User: The target is a putative quinol monooxygenase from Actinomycetes: MESPIVVVATIVPKKAAWDEVVSILNATQADVHSNESGCELYALHTDDECLVMVEKWTGRAELDQHFAAPPFNALGGLLEGKLAAEIEIKELRPVPAGSPTQGQL
The starting minibinder is: MREVFARLTPEQQRELERLLKESRWAAARFAARALVEAMGVEDPAEARFLESILQRGLGGFRMPESEYRRLKRFSPELAEIFRQLQAYFYN

Backbone model:
């Protein structure tokens, strides 16, 4: 059985670029949701100091395809100059427990 | 630095330097494509995957250790060239 992959991507906009970066990320979400069937979750979050994309992919091949896909490549160019730090990506595999809907993404 | 350029033609080196003045993301894409081409990767899916890893690592993403290990398993030489290019991009 193929194991899903969870991604946590931390994005720190420059202060003046916050709203623009959110808008760019929202457009990217729409493209990913519409075009990438391996995407089970692609959801933007914030603690008001940084933005975090929480993602779920059906497997490694689907995540690799996402990183090679046009929406992701366009995102890199659109964000250039607007960030205060490198984008950090953490790739995780689930450690399921309890309810299938509460104990894993 | 000169070791990093061993896999690039003089024309490619000039183009990389030009792009770095304009856009790190574009320069990273160019460098990634040039390196994968130089390695002679035949499988298109593998080539796209390697281009993506290299472009991200040069272009402002912090490469996860798992991706660096995947690159190193594919080619220790490419992984070393990547680290040298990354240092060059930051200078």
């Amino acid at each position: 059985m193929e194991s899903p992959i969870v991604v946590v991507a931390t994005i720190v906009p420059k202060k003046a670029a916050w709203d623009e970066v959110v808008s760019i990320l929202n457009a990217t979400q729409a493209d990913v949701h519409s075009n990438e069937s391996g995407c089970e979750l692609y959801a933007l979050h914030t603690d008001d100091e940084c933005l975090v994309m929480v993602e779920k992919w059906t497997g490694r091949a689907e995540l690799d395809q996402h990183f090679a896909a046009p929406p992701f490549n366009a995102l890199g160019g659109l964000l250039e100059g607007k960030l205060a730090a490198e984008i950090e990506i953490k790739e995780l595999r689930p450690v399921p427990a309890g309810s299938p809907t509460q104990g894993q993404l | 630095m000169r070791e990093v350029f061993a896999r690039l033609t003089p024309e490619q080196q000039r183009e990389l330097e030009r792009l770095l003045k304009e856009s790190r993301w574009a320069a990273a894409r160019f460098a990634a494509r040039a390196l994968v081409e130089a390695m002679g990767v035949e499988d298109p899916a593998e080539a796209r995957f390697l281009e993506s890893i290299l472009q991200r690592g040069l272009g402002g993403f912090r490469m996860p250790e798992s991706e660096y290990r995947r690159l190193k398993r594919f080619s220790p030489e490419l992984a070393e060239i990547f680290r040298q290019l990354q240092a060059y991009f930051y200078n």

Expert: Every structure and binding outcome here is predicted from a modeled interface, not measured.

User: The binder's W25 lies against target N73, G76 and G77, hydrogen-bonding to N73's backbone and, through its own backbone, to E80. Does the W25->Y variant lose affinity for the target?

Expert: Yes, predicted affinity falls sharply. No reliable pose emerges, so the contacts cannot say why. The starting design remains the template, the best so far, on which each step builds.

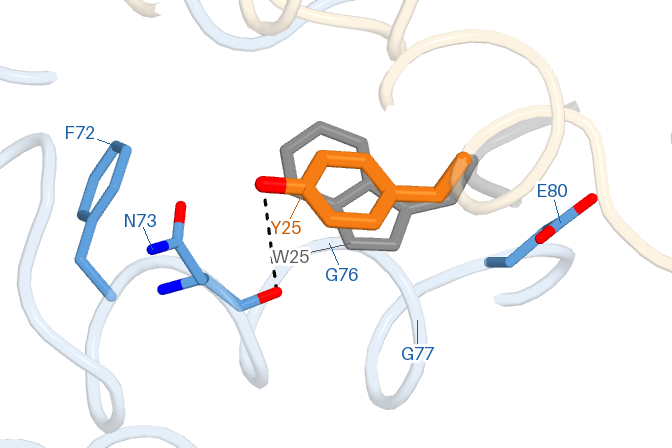
W25->Y, with the old side chain gray, the new one orange, and target F72, N73, G76, G77 and E80 blue. Only one of the repeated predictions is pictured each time, with dashes for its possible hydrogen bonds; a bond that most other predictions lack is treated as absent in the text.

User: Binder R48 grazes target A68, while R62 salt-bridges target E88 and pairs backbones with I87. Can you tell me whether R48->Q/R62->K damages the interface?

Expert: No, it is predicted to benefit binding, and this becomes the template. Q48 settles against A68, while K62 keeps arginine's contacts and also leans on target E86. Either closer fit could explain the gain.

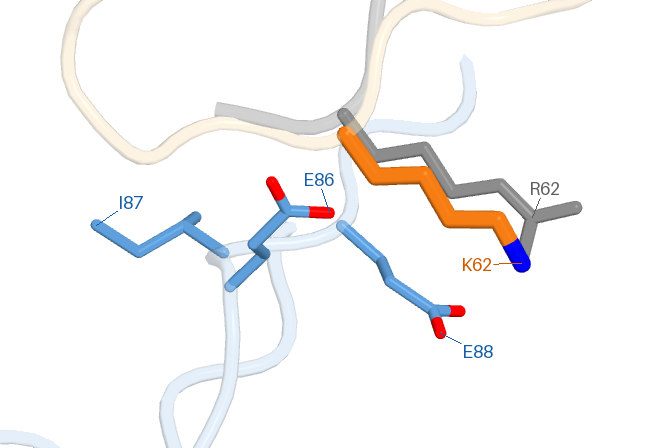
R62->K beside target E86, I87 and E88.

User: Binder R56 rests on target F67 and F72, and binder F61 on target F72, I87 and I89. What would you anticipate from R56->E/F61->I?

Expert: A large decline in predicted binding. Both replacements keep those partners, though binder K62 leaves target E86. The smaller side chains may cover this hydrophobic patch less well, but their effects cannot be separated.

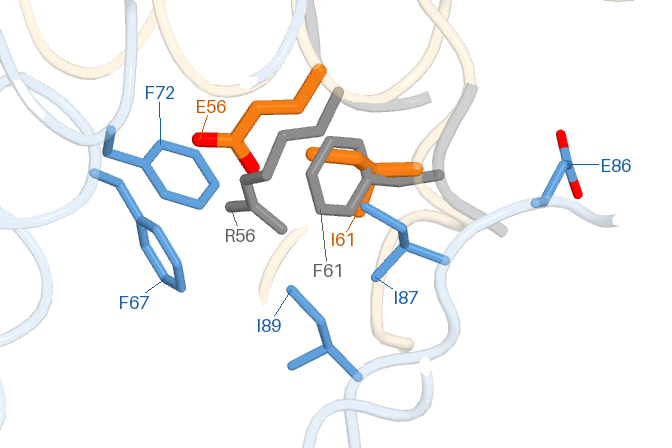
R56->E/F61->I among target F67, F72, I87 and I89.

User: Q86, in the binder's fifth helix, has no lasting target contact. With Q86->K, is binding tightened or loosened?

Expert: Tightened, by the look of the prediction, so K86 joins the template. It forms a salt bridge with target E86, while binder K62 loses its bridge to E88 and binder Y90 its hydrogen bond to E86. Added positive charge probably suits this acidic stretch.

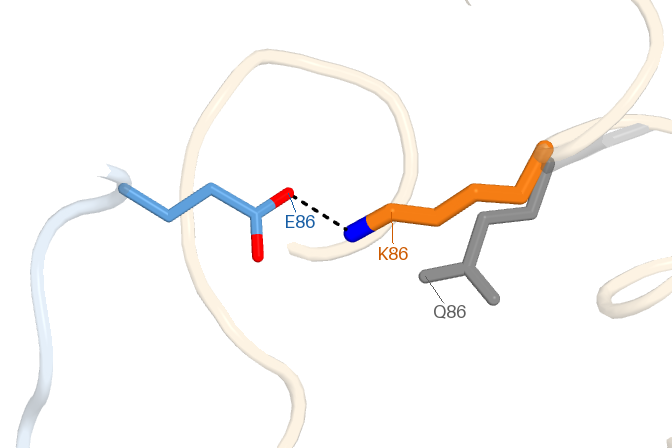
Q86->K near target E86.

User: Binder R24 hydrogen-bonds to target E80 through its backbone, and S52 brushes target F67. Does R24->P/S52->A lose affinity?

Expert: Yes, modeled affinity drops. Proline touches E80 but lacks the amide hydrogen for that bond, and A52 has no stable contact. Binder Q55 also loses its hydrogen bond to target N73, and R56 leaves target F67. This step alone cannot assign the blame.

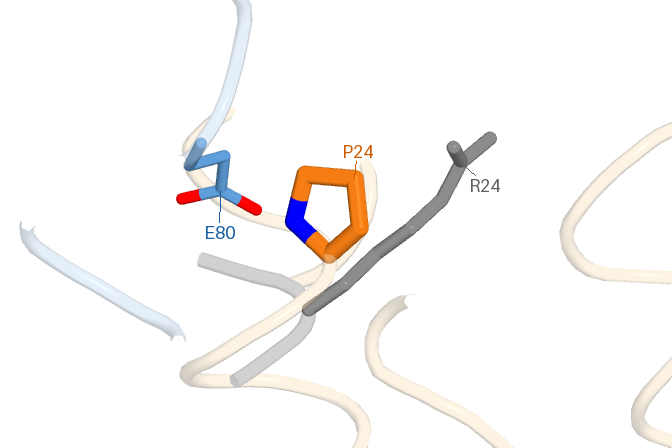
R24->P next to target E80.

User: Binder R56 covers target F67 and F72, and loop residue G60 pairs backbones with target I87. Would R56->V/G60->V damage the interface?

Expert: Yes, binding is expected to suffer badly. V60 keeps the backbone bond and touches target G76 and I87, but V56 reaches only F72. Binder W25 and Q55 both lose hydrogen bonds to target N73, suggesting that one or both valines shift how the binder sits.

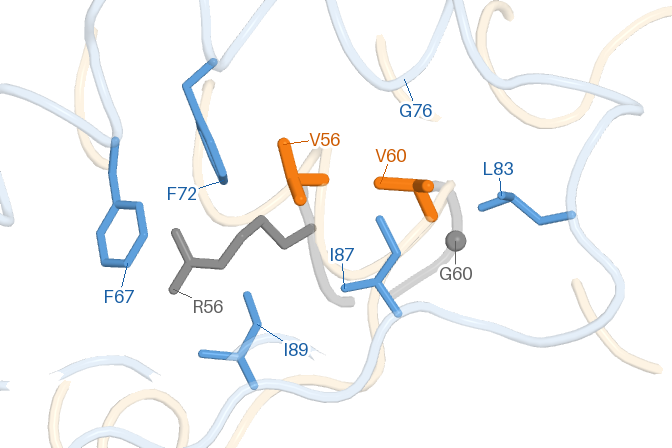
R56->V/G60->V with target F67, F72, G76 and I87.

User: The backbones of binder R24 and W25 bond to target E80, and W25 now lies against target F72, N73, G76 and G77. What outcome would you expect from R24->K/W25->Y?

Expert: A steep decline in computed binding. K24 keeps its backbone bond, while Y25 retains N73, G76 and G77 but loses F72 and E80. Tyrosine probably cannot span the surface that tryptophan's double ring covers, which would also fit the first step.

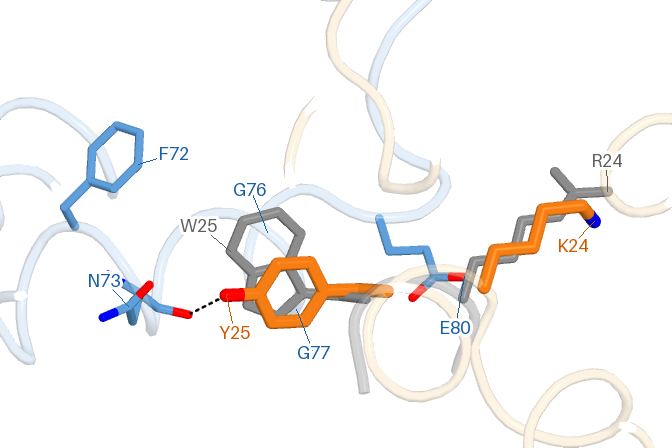
R24->K/W25->Y beside target F72, N73, G76, G77 and E80.

User: With R24->P alone, at the binder residue whose backbone bonds to target E80, is binding tightened or loosened?

Expert: Seemingly neither, in the prediction, and the template stays. P24 only skims E80, but binder W25 now presses against that glutamate, perhaps compensating. This casts suspicion on S52->A in the earlier pair.

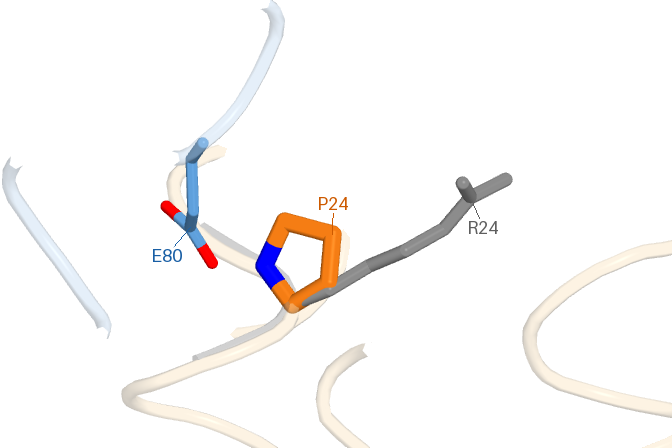
R24->P alongside target E80.

User: Binder R24 has that backbone bond, and F49, in the third helix, hardly reaches target D64. Does R24->M/F49->K cost affinity?

Expert: No, predicted affinity is preserved, though neither mutation is adopted. M24 keeps the E80 bond. K49 salt-bridges D64 but also approaches the target's R60, so attraction and repulsion may cancel.

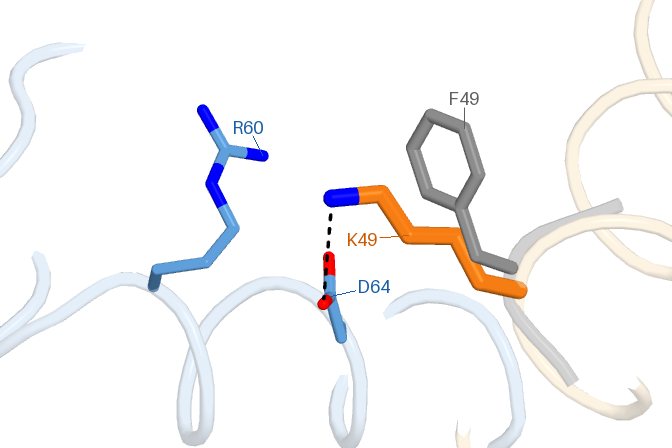
F49->K near target R60 and D64.

User: Binder S52 makes only glancing contact with target F67. Can you say whether S52->A alone harms the interface?

Expert: Yes, modeled binding suffers. A52 makes no lasting contact, and binder Q55 again loses its bond to target N73. Serine's small polar side chain may help hold that neighboring interaction in place.

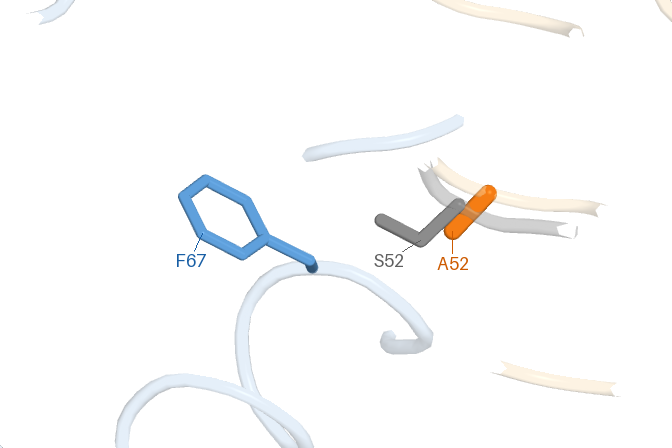
S52->A beside target F67.

User: A45, in the binder's third helix, has no consistent target partner. What would you anticipate from A45->Q?

Expert: Essentially no change in predicted binding, so the template keeps alanine. Glutamine finds no partner either, probably because this position lies outside the interface.

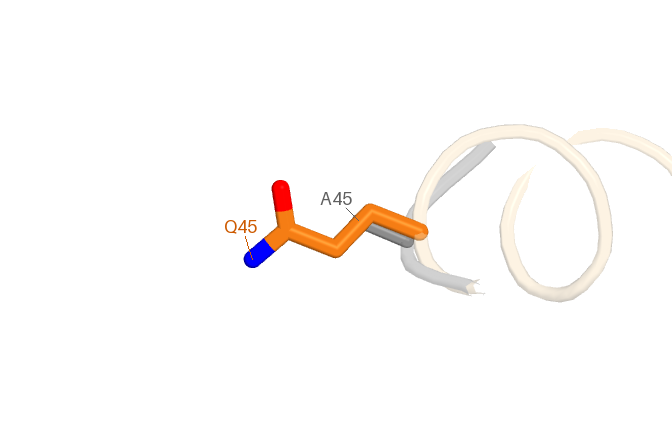
A45->Q, with no target residue close enough to draw.

User: Binder W25 spans target F72, N73, G76, G77 and E80. Does W25->L tighten or loosen binding?

Expert: It loosens it greatly, going by the prediction. L25 touches only G76, while binder Q48 and Q55 lose target A68 and N73, respectively. Hydrophobicity alone seems insufficient: leucine lacks both the broad ring to lie over the glycines and the NH to bond with N73's backbone.

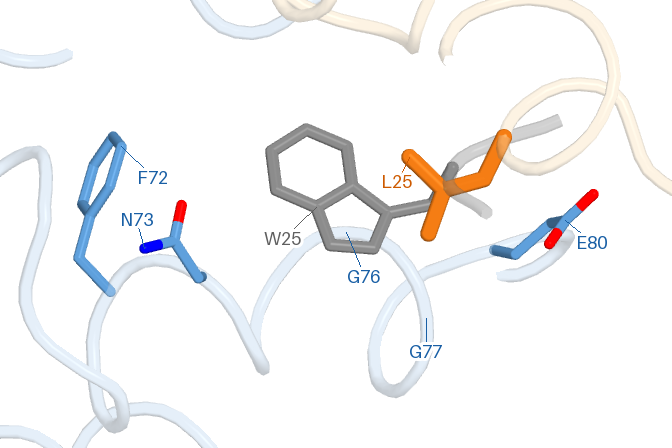
W25->L with target F72, N73, G76, G77 and E80.

User: Binder R24 bonds to target E80, while K62 rests on target E86 and E88 and pairs backbones with I87. Does the R24->Y/K62->R variant lose affinity?

Expert: Yes, computed affinity falls a long way. Both backbone bonds survive, and R62 gains a salt bridge with E88 but leaves E86. That departure may matter, as may tyrosine's bulk, but the contacts do not explain so large a drop.

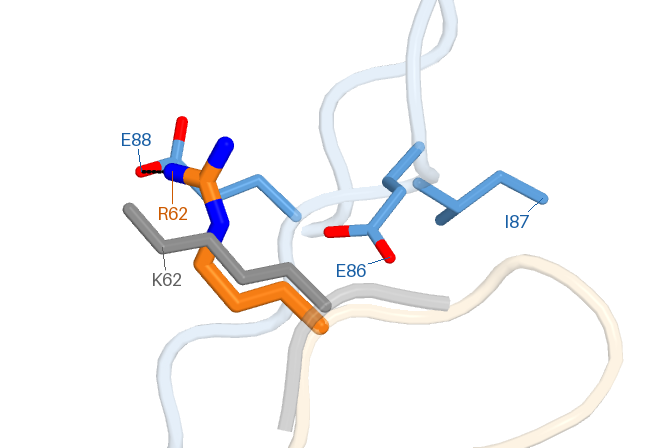
K62->R near target E86, I87 and E88.

User: Would K62->F, replacing the binder lysine that lies across target E86 and E88, damage the interface?

Expert: Yes, binding is predicted to suffer. F62 keeps only the backbone bond to target I87. A flexible, positive side chain presumably suits the two glutamates better than an aromatic ring does.

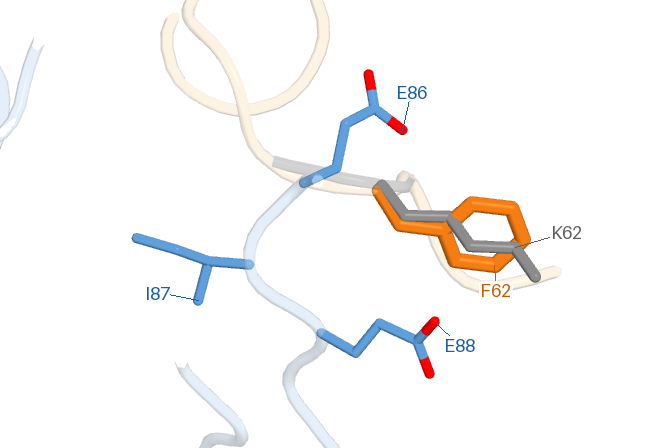
K62->F beside target E86, I87 and E88.

User: Binder F49 and S52 lightly touch target D64 and F67, respectively. What would you expect from F49->K/S52->W?

Expert: A decline in modeled binding. K49 salt-bridges D64 and W52 meets target A68 and N73, but binder Q48, Q55 and R56 lose their respective contacts with A68, N73 and F67. Since F49->K is tolerated in another pair, crowding by tryptophan is the likelier cause.

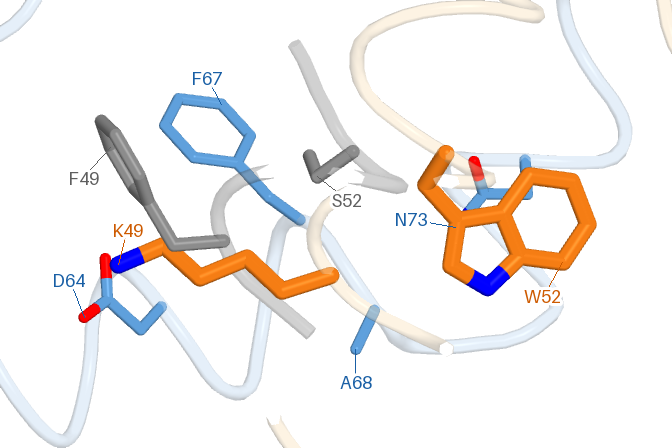
F49->K/S52->W among target D64, F67, A68 and N73.

User: Binder Q48 sits against target A68, and F61 against target F72, I87 and I89. With Q48->M/F61->L, is binding tightened or loosened?

Expert: Much loosened, according to the prediction. M48 still touches A68, while L61 keeps both isoleucines but misses F72. Losing the aromatic ring plausibly hurts, as with F61->I, though neither mutation appears alone.

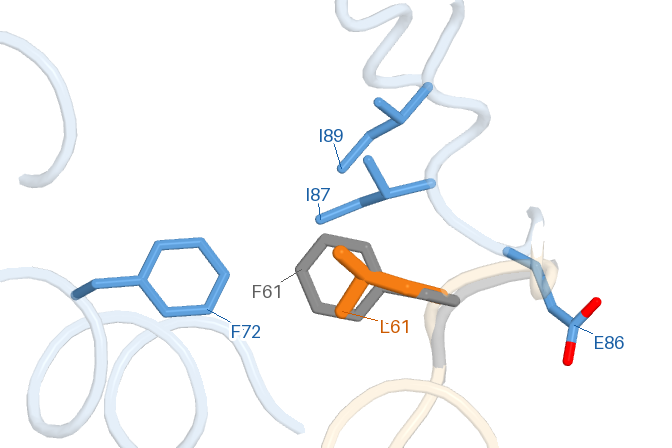
F61->L with target F72, E86, I87 and I89.

User: Which design comes out best overall?

Expert: The template carrying R48->Q/R62->K/Q86->K, predicted to bind far better than the start: MREVFARLTPEQQRELERLLKESRWAAARFAARALVEAMGVEDPAEAQFLESILQRGLGGFKMPESEYRRLKRFSPELAEIFRQLKAYFYN

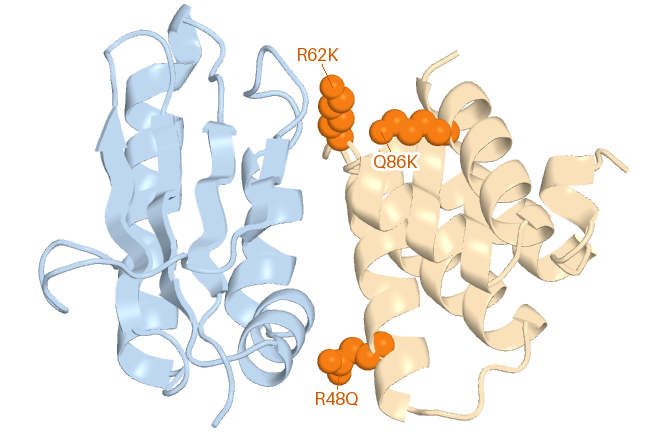
The whole final complex, with the target pale blue, the binder pale orange and side chains that differ from the start as orange spheres.

User: What does this target want from a binder?

Expert: The predictions favor tryptophan at binder position 25, spread over the target helix from F72 to G77. They also appear to favor aromatic F61 and long R56 on the hydrophobic patch around target F72, with glycine at 60, though that evidence comes from paired mutations. Binder positions 60 and 62 pair backbones with target I87, and lysines at 62 and 86 suit the acidic surface around target E86. In the binder's third helix, the favored arrangement has Q48 against target A68, serine at 52, and Q55 bonded to target N73.

Binder positions 24, 45 and 49 tolerate some substitutions without predicted gain. The predictions argue against smaller side chains at 25, alanine or probably bulk at 52, phenylalanine at 62, and likely aliphatic replacements at 61.